Successive edits to a nanobody against a bacterial methyltransferase

Target, methylated-DNA–protein-cysteine methyltransferase from Bacillales, possibly a single domain of it: MQPFIFGGPYMTSIHKLDYESPIGVIEIMATNEAILSIFFSEKEKKKNLLQAQTPSVLTECYTQLDEYFKGERQNFSFSYQLKGTDFQQTVWKALIEIPYAETVTYQHIADSIGNEKAIRAVGNANGKNQLSIVFPCHRVIGSNGTLTGYAGGLWRKEWLLQHEKKWCQEREDARG
Starting binder, a nanobody (VHH) of 112 residues: EVQLVESGGGLVQAGGSLRLSCVASGINANLKAAAWYRQPPGNERDWVATIYKGNTYYADSVKGRFTVSRDNAKNTLYLQMNSLEPEDTATYYCWDFDNRIWGQGTLVTVSS

This is the structural model for those sequences.
């Protein structure tokens, strides 16, 4: 139920929790049941702290992000709720299919969603990515290998790519 | 075209300090999103510190000991390294995220 919303009894409660990552504060927003957004914040320190009423899905997301940044997690399993146009959601769902530590082109995504001429629109949808890292738009690059944009800044996109490559190699070395 | 040149490396005793410089030259050389990386002998390049939109970010292993800064007038990125430890021994590289270019590196050796 929604203790933060005035009106009827069916209003949704919104909760926030900040995760302090190596590359900046990440703000996580959720309902009681699902993650709504994951964004890099330019805050110097986290502001949204754990509270008694913080829902378990939010602490689960926090934990999984911590595991990702420690190199212990490649895939995410918490519940989320998408908000965006049908096209945006189609693009974001296609991003999930990109394997950890791999990259694809914007053209590849456009082809995979059945709209081969939509490269610019794919780029725009990536720029409005609702769940940073979890929808891995950082894994989408230009056909010539260039990093063309990222909502958190190109330096974070490069960092995330190098992070994934490093831990992918560490896992291969540990197995071999 | 942009070029980055690191300098200031050398031999230093544990507990000592060293200041590295990275001078950017060329059109659009601004170091607004720039970083220091290091490559220890026989290992891969590791991220050390980033400066971006007036904020600085550090790897856990260097927090409190290293400080990254920028001098816009000189188009220069600095890394002040204090309380150096033998595990800080590496070739240090400057990276410009906007131009996607590395410097050639400067070697830091910390003796025990």
């Amino acid at each position: 139920m929604q203790p933060f919303i005035f009106g009827g009894p069916y209003m949704t409660s919104i909760h926030k929790l900040d995760y302090e990552s190596p590359i900046g504060v990440i703000e996580i927003m959720a309902t009681n049941e699902a993650i709504l957004s994951i964004f890099f914040s330019e805050k110097e320190k986290k502001k949204n702290l754990l509270q008694a009423q913080t829902p378990s899905v939010l602490t689960e997301c926090y934990t999984q992000l911590d595991e990702y940044f420690k190199g212990e997690r490649q895939n995410f399993s918490f519940s989320y709720q998408l908000k965006g146009t049908d096209f945006q959601q189609t693009v974001w769902k296609a991003l999930i299919e990109i394997p950890y530590a791999e990259t694809v082109t914007y053209q590849h995504i456009a082809d995979s969603i059945g709209n081969e001429k939509a490269i610019r629109a794919v780029g725009n949808a990536n720029g409005k990515n609702q769940l940073s890292i979890v929808f891995p738009c950082h894994r989408v690059i230009g056909s010539n290998g260039t990093l063309t944009g990222y909502a958190g800044g190109l330096w974070r996109k490069e960092w995330l790519l190098q992070h994934e490559k490093k831990w992918c190699q560490e896992r291969e070395d540990a197995r071999g | 075209e942009v070029q980055l040149v690191e300098s200031g490396g050398g031999l230093v005793q544990a507990g000592g300090s060293l200041r590295l410089s990275c001078v950017a030259s060329g059109i659009n050389a601004n170091l607004k999103a720039a970083a220091w990386y290091r490559q220890p002998p026989g290992n891969e390049r590791d991220w050390v510190a980033t400066i971006y939109k007036g904020n600085t970010y550090y790897a856990d292993s260097v927090k409190g000991r290293f400080t990254v800064s920028r001098d816009n007038a000189k188009n220069t990125l600095y890394l002040q390294m204090n309380s150096l430890e033998p595990e800080d021994t590496a070739t240090y590289y400057c990276w410009d995220f906007d131009n996607r270019i590395w410097g050639q590196g400067t070697l830091v050796t910390v003796s025990s």

The target belongs to a family of proteins that repair alkylated DNA. Both chains are numbered sequentially as shown, so binder positions do not follow an antibody scheme. Predicted structures supply the interface scores behind every binding outcome below; neither structures nor outcomes are measured.

The modelled site combines a helical face of the target, from L154 to E170, with loops around P22 to G24, E42 to E44 and I141 to L147. It offers an exposed aromatic residue, W155, with acids at E42, E44 and E158 and bases at R156, K165 and K166. In the starting binder, T50, Y52 and Y57 of CDR2 and F97 of CDR3 all lie against W155. Y57 also hydrogen-bonds to E42 and R156, and R100 of CDR3 forms a salt bridge with E158. From the framework, D46 pairs with K166, W47 rests on P22 and W159, and Y37 meets Q162. Each variant below carries its edits on the current lead, which is at first the starting binder.

1. Computed F97H vs. the current lead: negative for binding. F97, in CDR3, lies against W155 and E158 of the target. Histidine keeps an aromatic ring but makes it smaller and more polar. The model does not place H97 with confidence, so its contacts cannot account for the result. F97 stays in the lead.

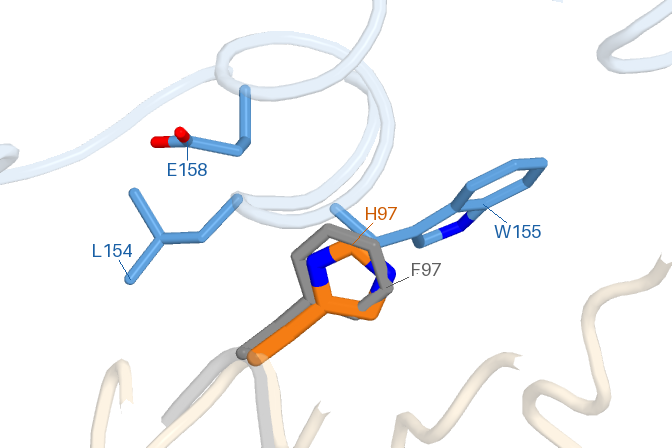
F97H in close-up, with the old side chain in gray, the new one in orange and target residues L154, W155 and E158 in blue. Throughout, dashed lines are the polar contacts of just the one model drawn; only those that persist from model to model count as bonds in the text.

2. Carrying Y57R/R100P, the binder is predicted to be impaired in binding in relation to the current lead. Y57, in CDR2, touches I23, G24 and W155 and hydrogen-bonds to E42 and R156; R100, in CDR3, rests on L147 and pairs with E158. Neither replacement is placed reliably. One possible reason is that R57 brings positive charge towards the target's own R156, but the pair does not show which edit matters. Neither is kept.

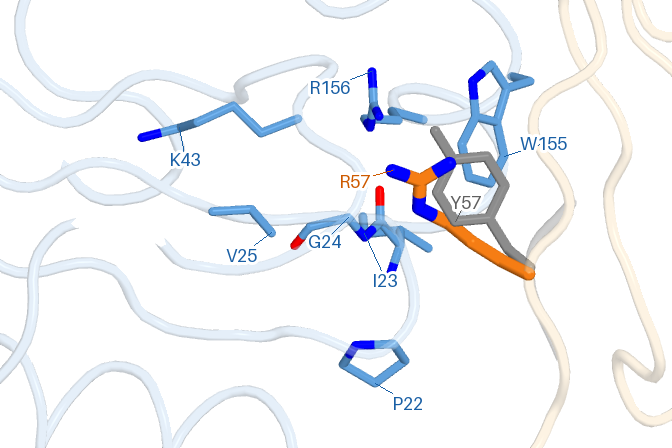
Y57R, laid onto the earlier design's pose, near target residues I23, G24, W155 and R156.

3. It is N55R that is being evaluated, and the resulting binder is predicted to be a tighter binder of the target than the current lead. N55, in CDR2, only grazes E42, whereas the side chain of R55 hydrogen-bonds to the backbone of E42. Elsewhere, R100 gains a hydrogen bond to the backbone of G145 and W102 settles on Q162, while Y57 loses its bond to E42 and the binder's E44 comes near the target's D173, a like charge. The gain plausibly reflects a long, positive side chain reaching an acidic loop. N55R joins the lead.

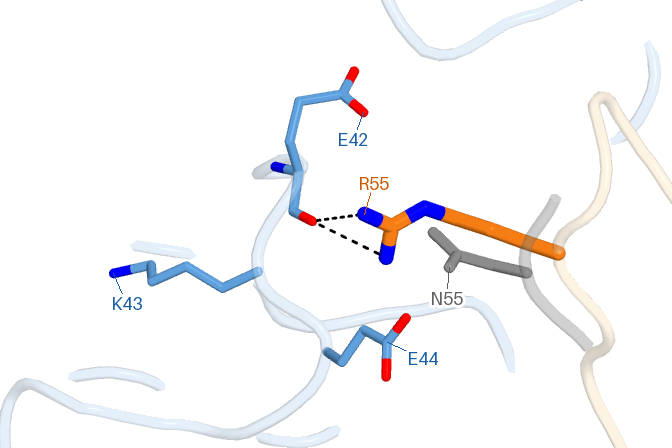
N55R in close-up, with target residues E42, K43 and E44.

4. It is R55Y whose consequences for binding are reported here: predicted binding worsens. Y55 lies against E42 but no longer hydrogen-bonds to its backbone. Y52 gains contact with E42 and G153, and Y57 recovers its bond to E42, yet D46 loses its salt bridge with K166 and the binder's E44 leaves Q169. A likely reason is that tyrosine, being uncharged, answers the acidic loop less well than arginine. R55 is retained.

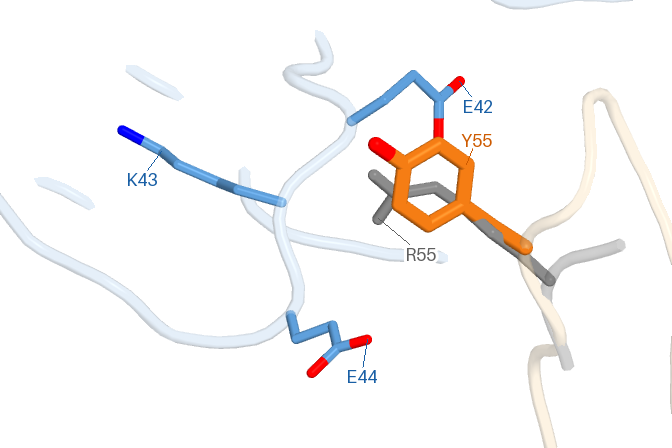
R55Y in close-up, with target residues E42, K43 and E44.

5. Predicted affinity of the binder for the target following T50S/Y57R, with the current lead as reference, decreases by a large margin. T50 rests on W155; Y57 touches I23, G24 and W155 and hydrogen-bonds to R156. Neither new side chain has a trustworthy position. Like charges at R57 and R156 could again contribute, while serine offers slightly less surface than threonine, but the two effects cannot be separated. The lead keeps T50 and Y57.

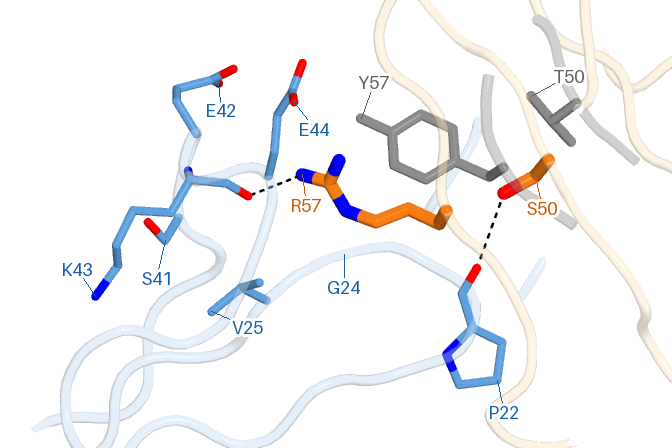
T50S/Y57R in close-up, with target residues including P22, G24 and E42.

6. Computed R100P vs. the current lead: flat for binding. The edit removes a hydrogen bond to the backbone of G145, contact with L147 and the salt bridge with E158, and P100 finds no lasting partner. The whole pose shifts: W47 reaches W155 and Y52 reaches E42 and G153, while Y37 leaves Q162 and the binder's E44 moves away from both Q169 and D173. The new contacts may offset the lost ones. R100 remains in the lead.

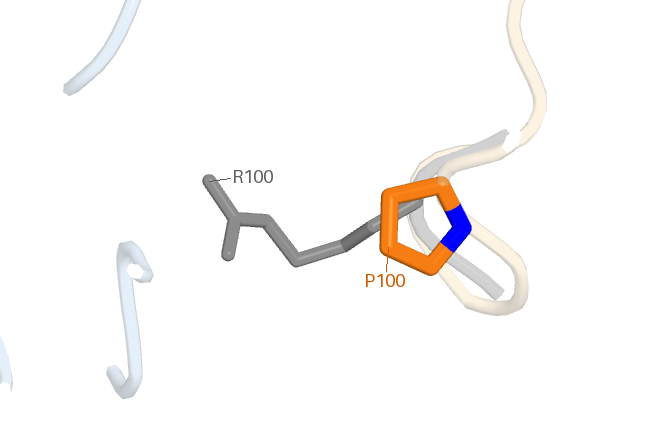
R100P, with the old binder laid onto the new pose and no target residue close enough to be drawn.

7. Carrying Y58F, the binder is predicted to be unchanged in binding in relation to the current lead. Position 58, at the end of CDR2, comes only marginally near P22 with either side chain. The edit removes one hydroxyl from a ring at the edge of the site, which probably explains why so little changes. Y58 stays.

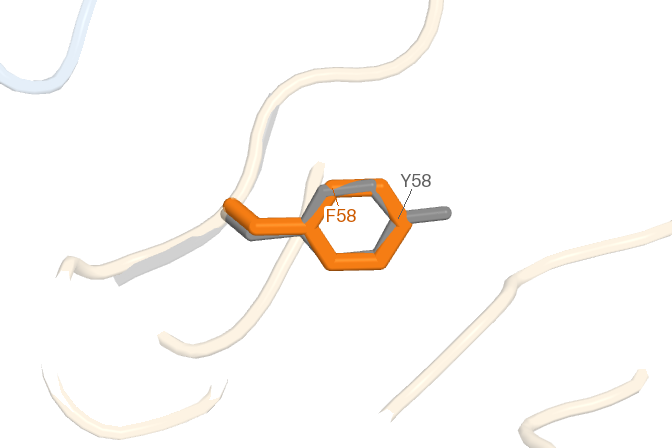
Y58F in close-up, with no target residue close enough to be drawn.

8. It is Y52H/R55S that is being evaluated, and the resulting binder is predicted to be about as tight a binder of the target as the current lead. Y52 lies against W155; H52 does the same and adds a hydrogen bond to it. S55 is too short to replace R55 and loses the bond to the backbone of E42. Y57 also gives up its bond to R156. A gain at one position may be cancelling a loss at the other, though the pair alone cannot show this. Neither edit is carried forward.

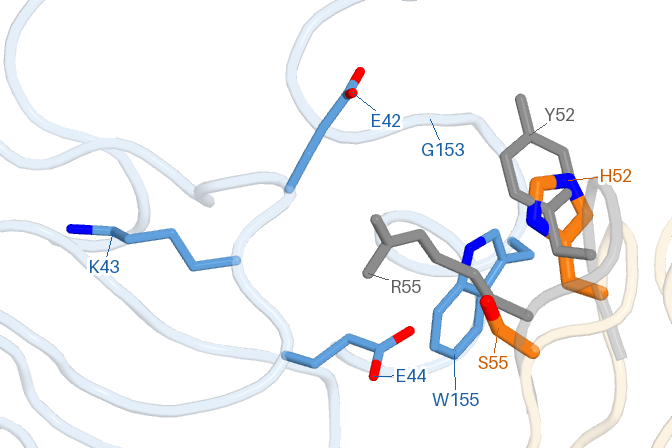
Y52H/R55S in close-up, with target residues E42, K43, E44, G153 and W155.

9. It is Y52H whose consequences for binding are reported here: predicted binding improves. With R55 in place, H52 again lies against W155 and hydrogen-bonds to it, and Y57 again loses its bond to R156. Histidine plausibly suits this spot because it is both aromatic and polar. Set beside the previous variant, the result also suggests that R55 is worth more than S55. Y52H joins the lead.

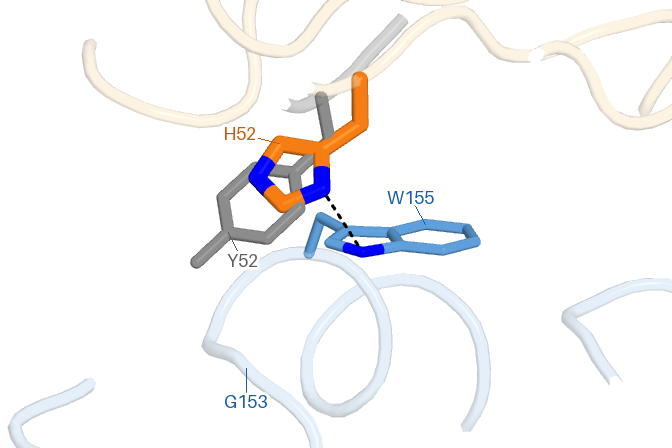
Y52H in close-up, with target residues G153 and W155.

10. Predicted affinity of the binder for the target following N99R, with the current lead as reference, is maintained. N99 sits in CDR3 without a steady partner on the target, and R99 finds none either. The added charge apparently has nothing to act on in this pose. N99 stays.

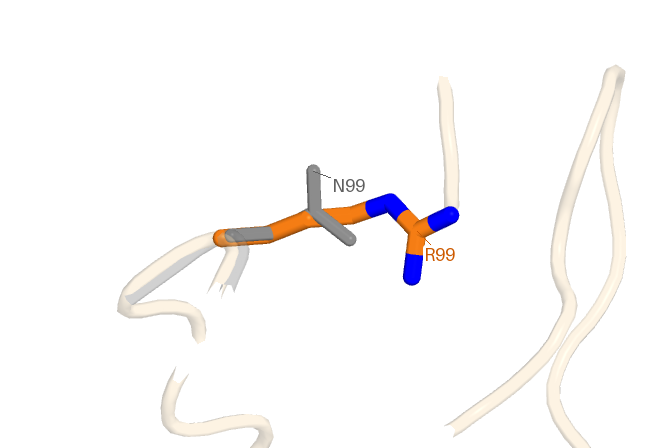
N99R in close-up, with no target residue close enough to be drawn.

11. Computed G54S/F97S vs. the current lead: positive for binding. F97 covers W155 and E158; S97 stays against W155, leaves E158 and hydrogen-bonds through its side chain to the backbone of W155. Position 54 has no steady contact before or after. Elsewhere, the binder's E44 moves from D173 to K165, D46 lies along K166 and R100 reaches L154, while H52 loses its bond to W155 and R100 its bond to the G145 backbone. The small, polar S97 may let the binder settle closer to the lysines, but the edits are not separated. Both enter the lead.

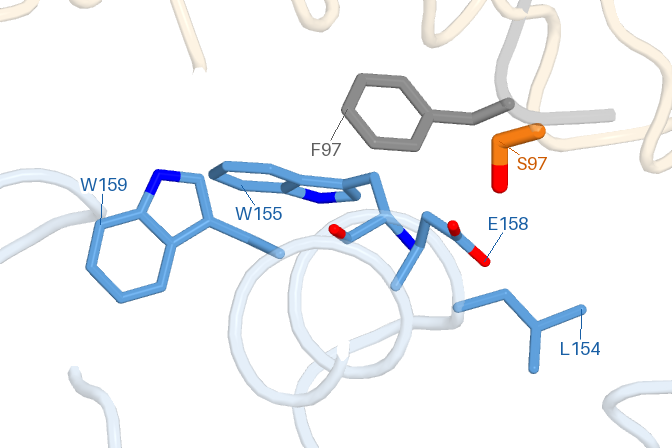
F97S in close-up, with target residues L154, W155, E158 and W159.

12. Carrying N99R, the binder is predicted to be severely impaired in binding in relation to the current lead. R99 still has no steady contact. H52 regains its bond to W155, and R100 its bonds to E158 and the G145 backbone, but S97 loses its bond to the W155 backbone, the binder's E44 leaves K165 and R100 leaves L154. These mixed changes do not clearly explain so large a drop, particularly as the same edit was neutral in the earlier lead. N99 is kept.

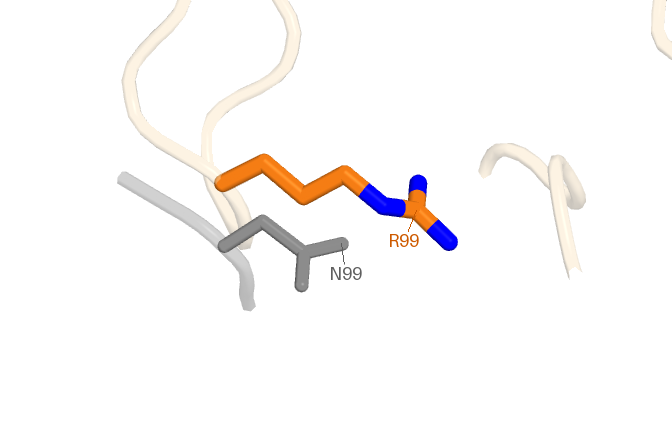
N99R in close-up on the newer lead, with no target residue close enough to be drawn.

13. It is W95N that is being evaluated, and the resulting binder is predicted to be a tighter binder of the target than the current lead. W95, at the start of CDR3, lies against E158, which N95 scarcely meets. R100 now forms a salt bridge with E158 and a hydrogen bond to the G145 backbone, though it leaves L154, and H52 bonds to W155 again. Removing a bulky ring may free E158 for arginine, a partner of opposite charge. W95N joins the lead.

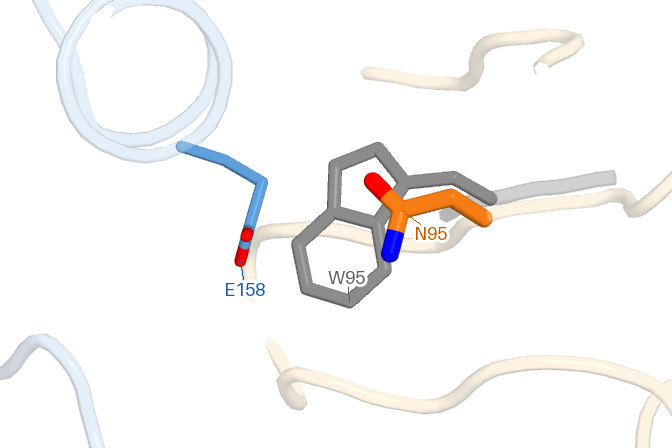
W95N in close-up, with target residue E158.

14. It is R55G whose consequences for binding are reported here: predicted binding worsens greatly. In the lead, R55 hydrogen-bonds to the backbone of E42 and both touches and pairs with the target's E44. G55 is not confidently placed, and glycine has no side chain with which to make any of these contacts, which probably explains the loss. R55 stays.

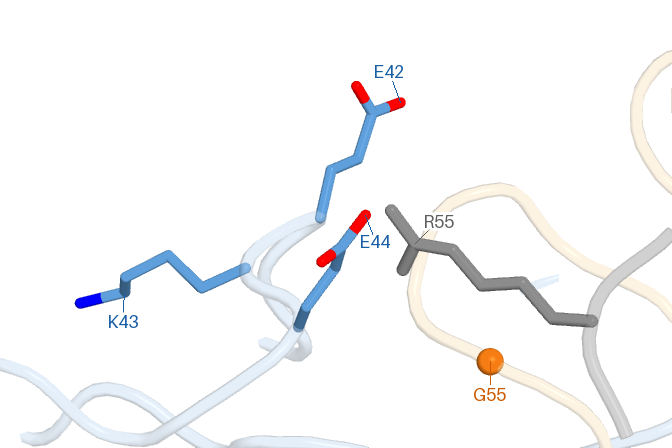
R55G in close-up, with target residues E42, K43 and E44.

15. Predicted affinity of the binder for the target following S97W, with the current lead as reference, decreases sharply. S97 touches L154 and W155 and hydrogen-bonds to the backbone of W155. W97 touches L154, W155 and E158, but that bond is gone and A33 loses W155, while R55 gains a salt bridge with E42. The large ring may crowd a place that a small side chain fits. S97 is retained.

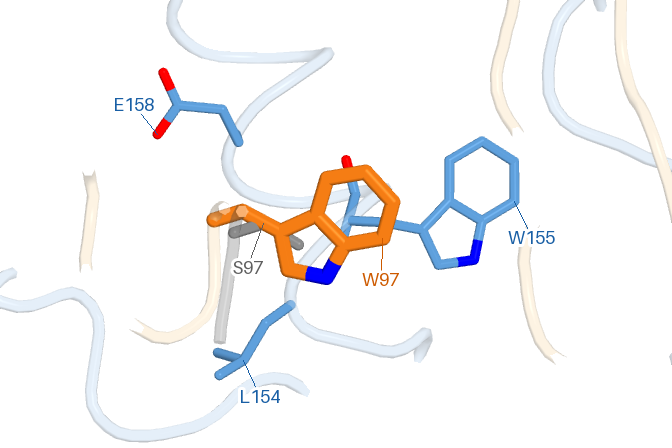
S97W in close-up, with target residues L154, W155 and E158.

The best design is therefore the lead reached with W95N. It carries Y52H, G54S, N55R, W95N and F97S, and is predicted to bind far better than the starting binder.

Final binder: EVQLVESGGGLVQAGGSLRLSCVASGINANLKAAAWYRQPPGNERDWVATIHKSRTYYADSVKGRFTVSRDNAKNTLYLQMNSLEPEDTATYYCNDSDNRIWGQGTLVTVSS

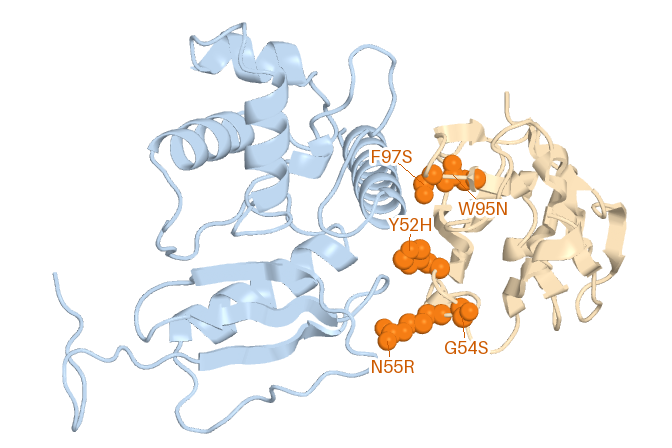
The whole final complex, with the target in pale blue, the binder in pale orange and the side chains that differ from the start as orange spheres.

What this target wants from a binder, as far as the predictions favor anything, is a compact polar and aromatic surface over W155, flanked by charges opposite to its own. Position 55 calls for a long, positive side chain facing E42 and E44: tyrosine and glycine both fare worse there, and serine appears to give up part of the gain. Position 52 favors histidine, an aromatic residue that can also hydrogen-bond to W155. Position 97 favors a small, polar serine over histidine or tryptophan, although its advantage over phenylalanine was seen only together with G54S. Asparagine is preferred to tryptophan at 95, where less bulk accompanies a salt bridge between R100 and E158. R100 itself looked dispensable in an earlier lead and was not retested alone in the final one.

Y57 is best left as tyrosine, since arginine appears only in weakened variants, each with a second edit. Arginine at 99 is best avoided: it was neutral once and strongly unfavorable later, for reasons the contacts leave open. In the framework, E44 and D46 face K165 and K166, W47 covers P22 and W159, and Y37 and W102 meet Q162. None of these was varied, so keeping them is a sensible default rather than a tested rule.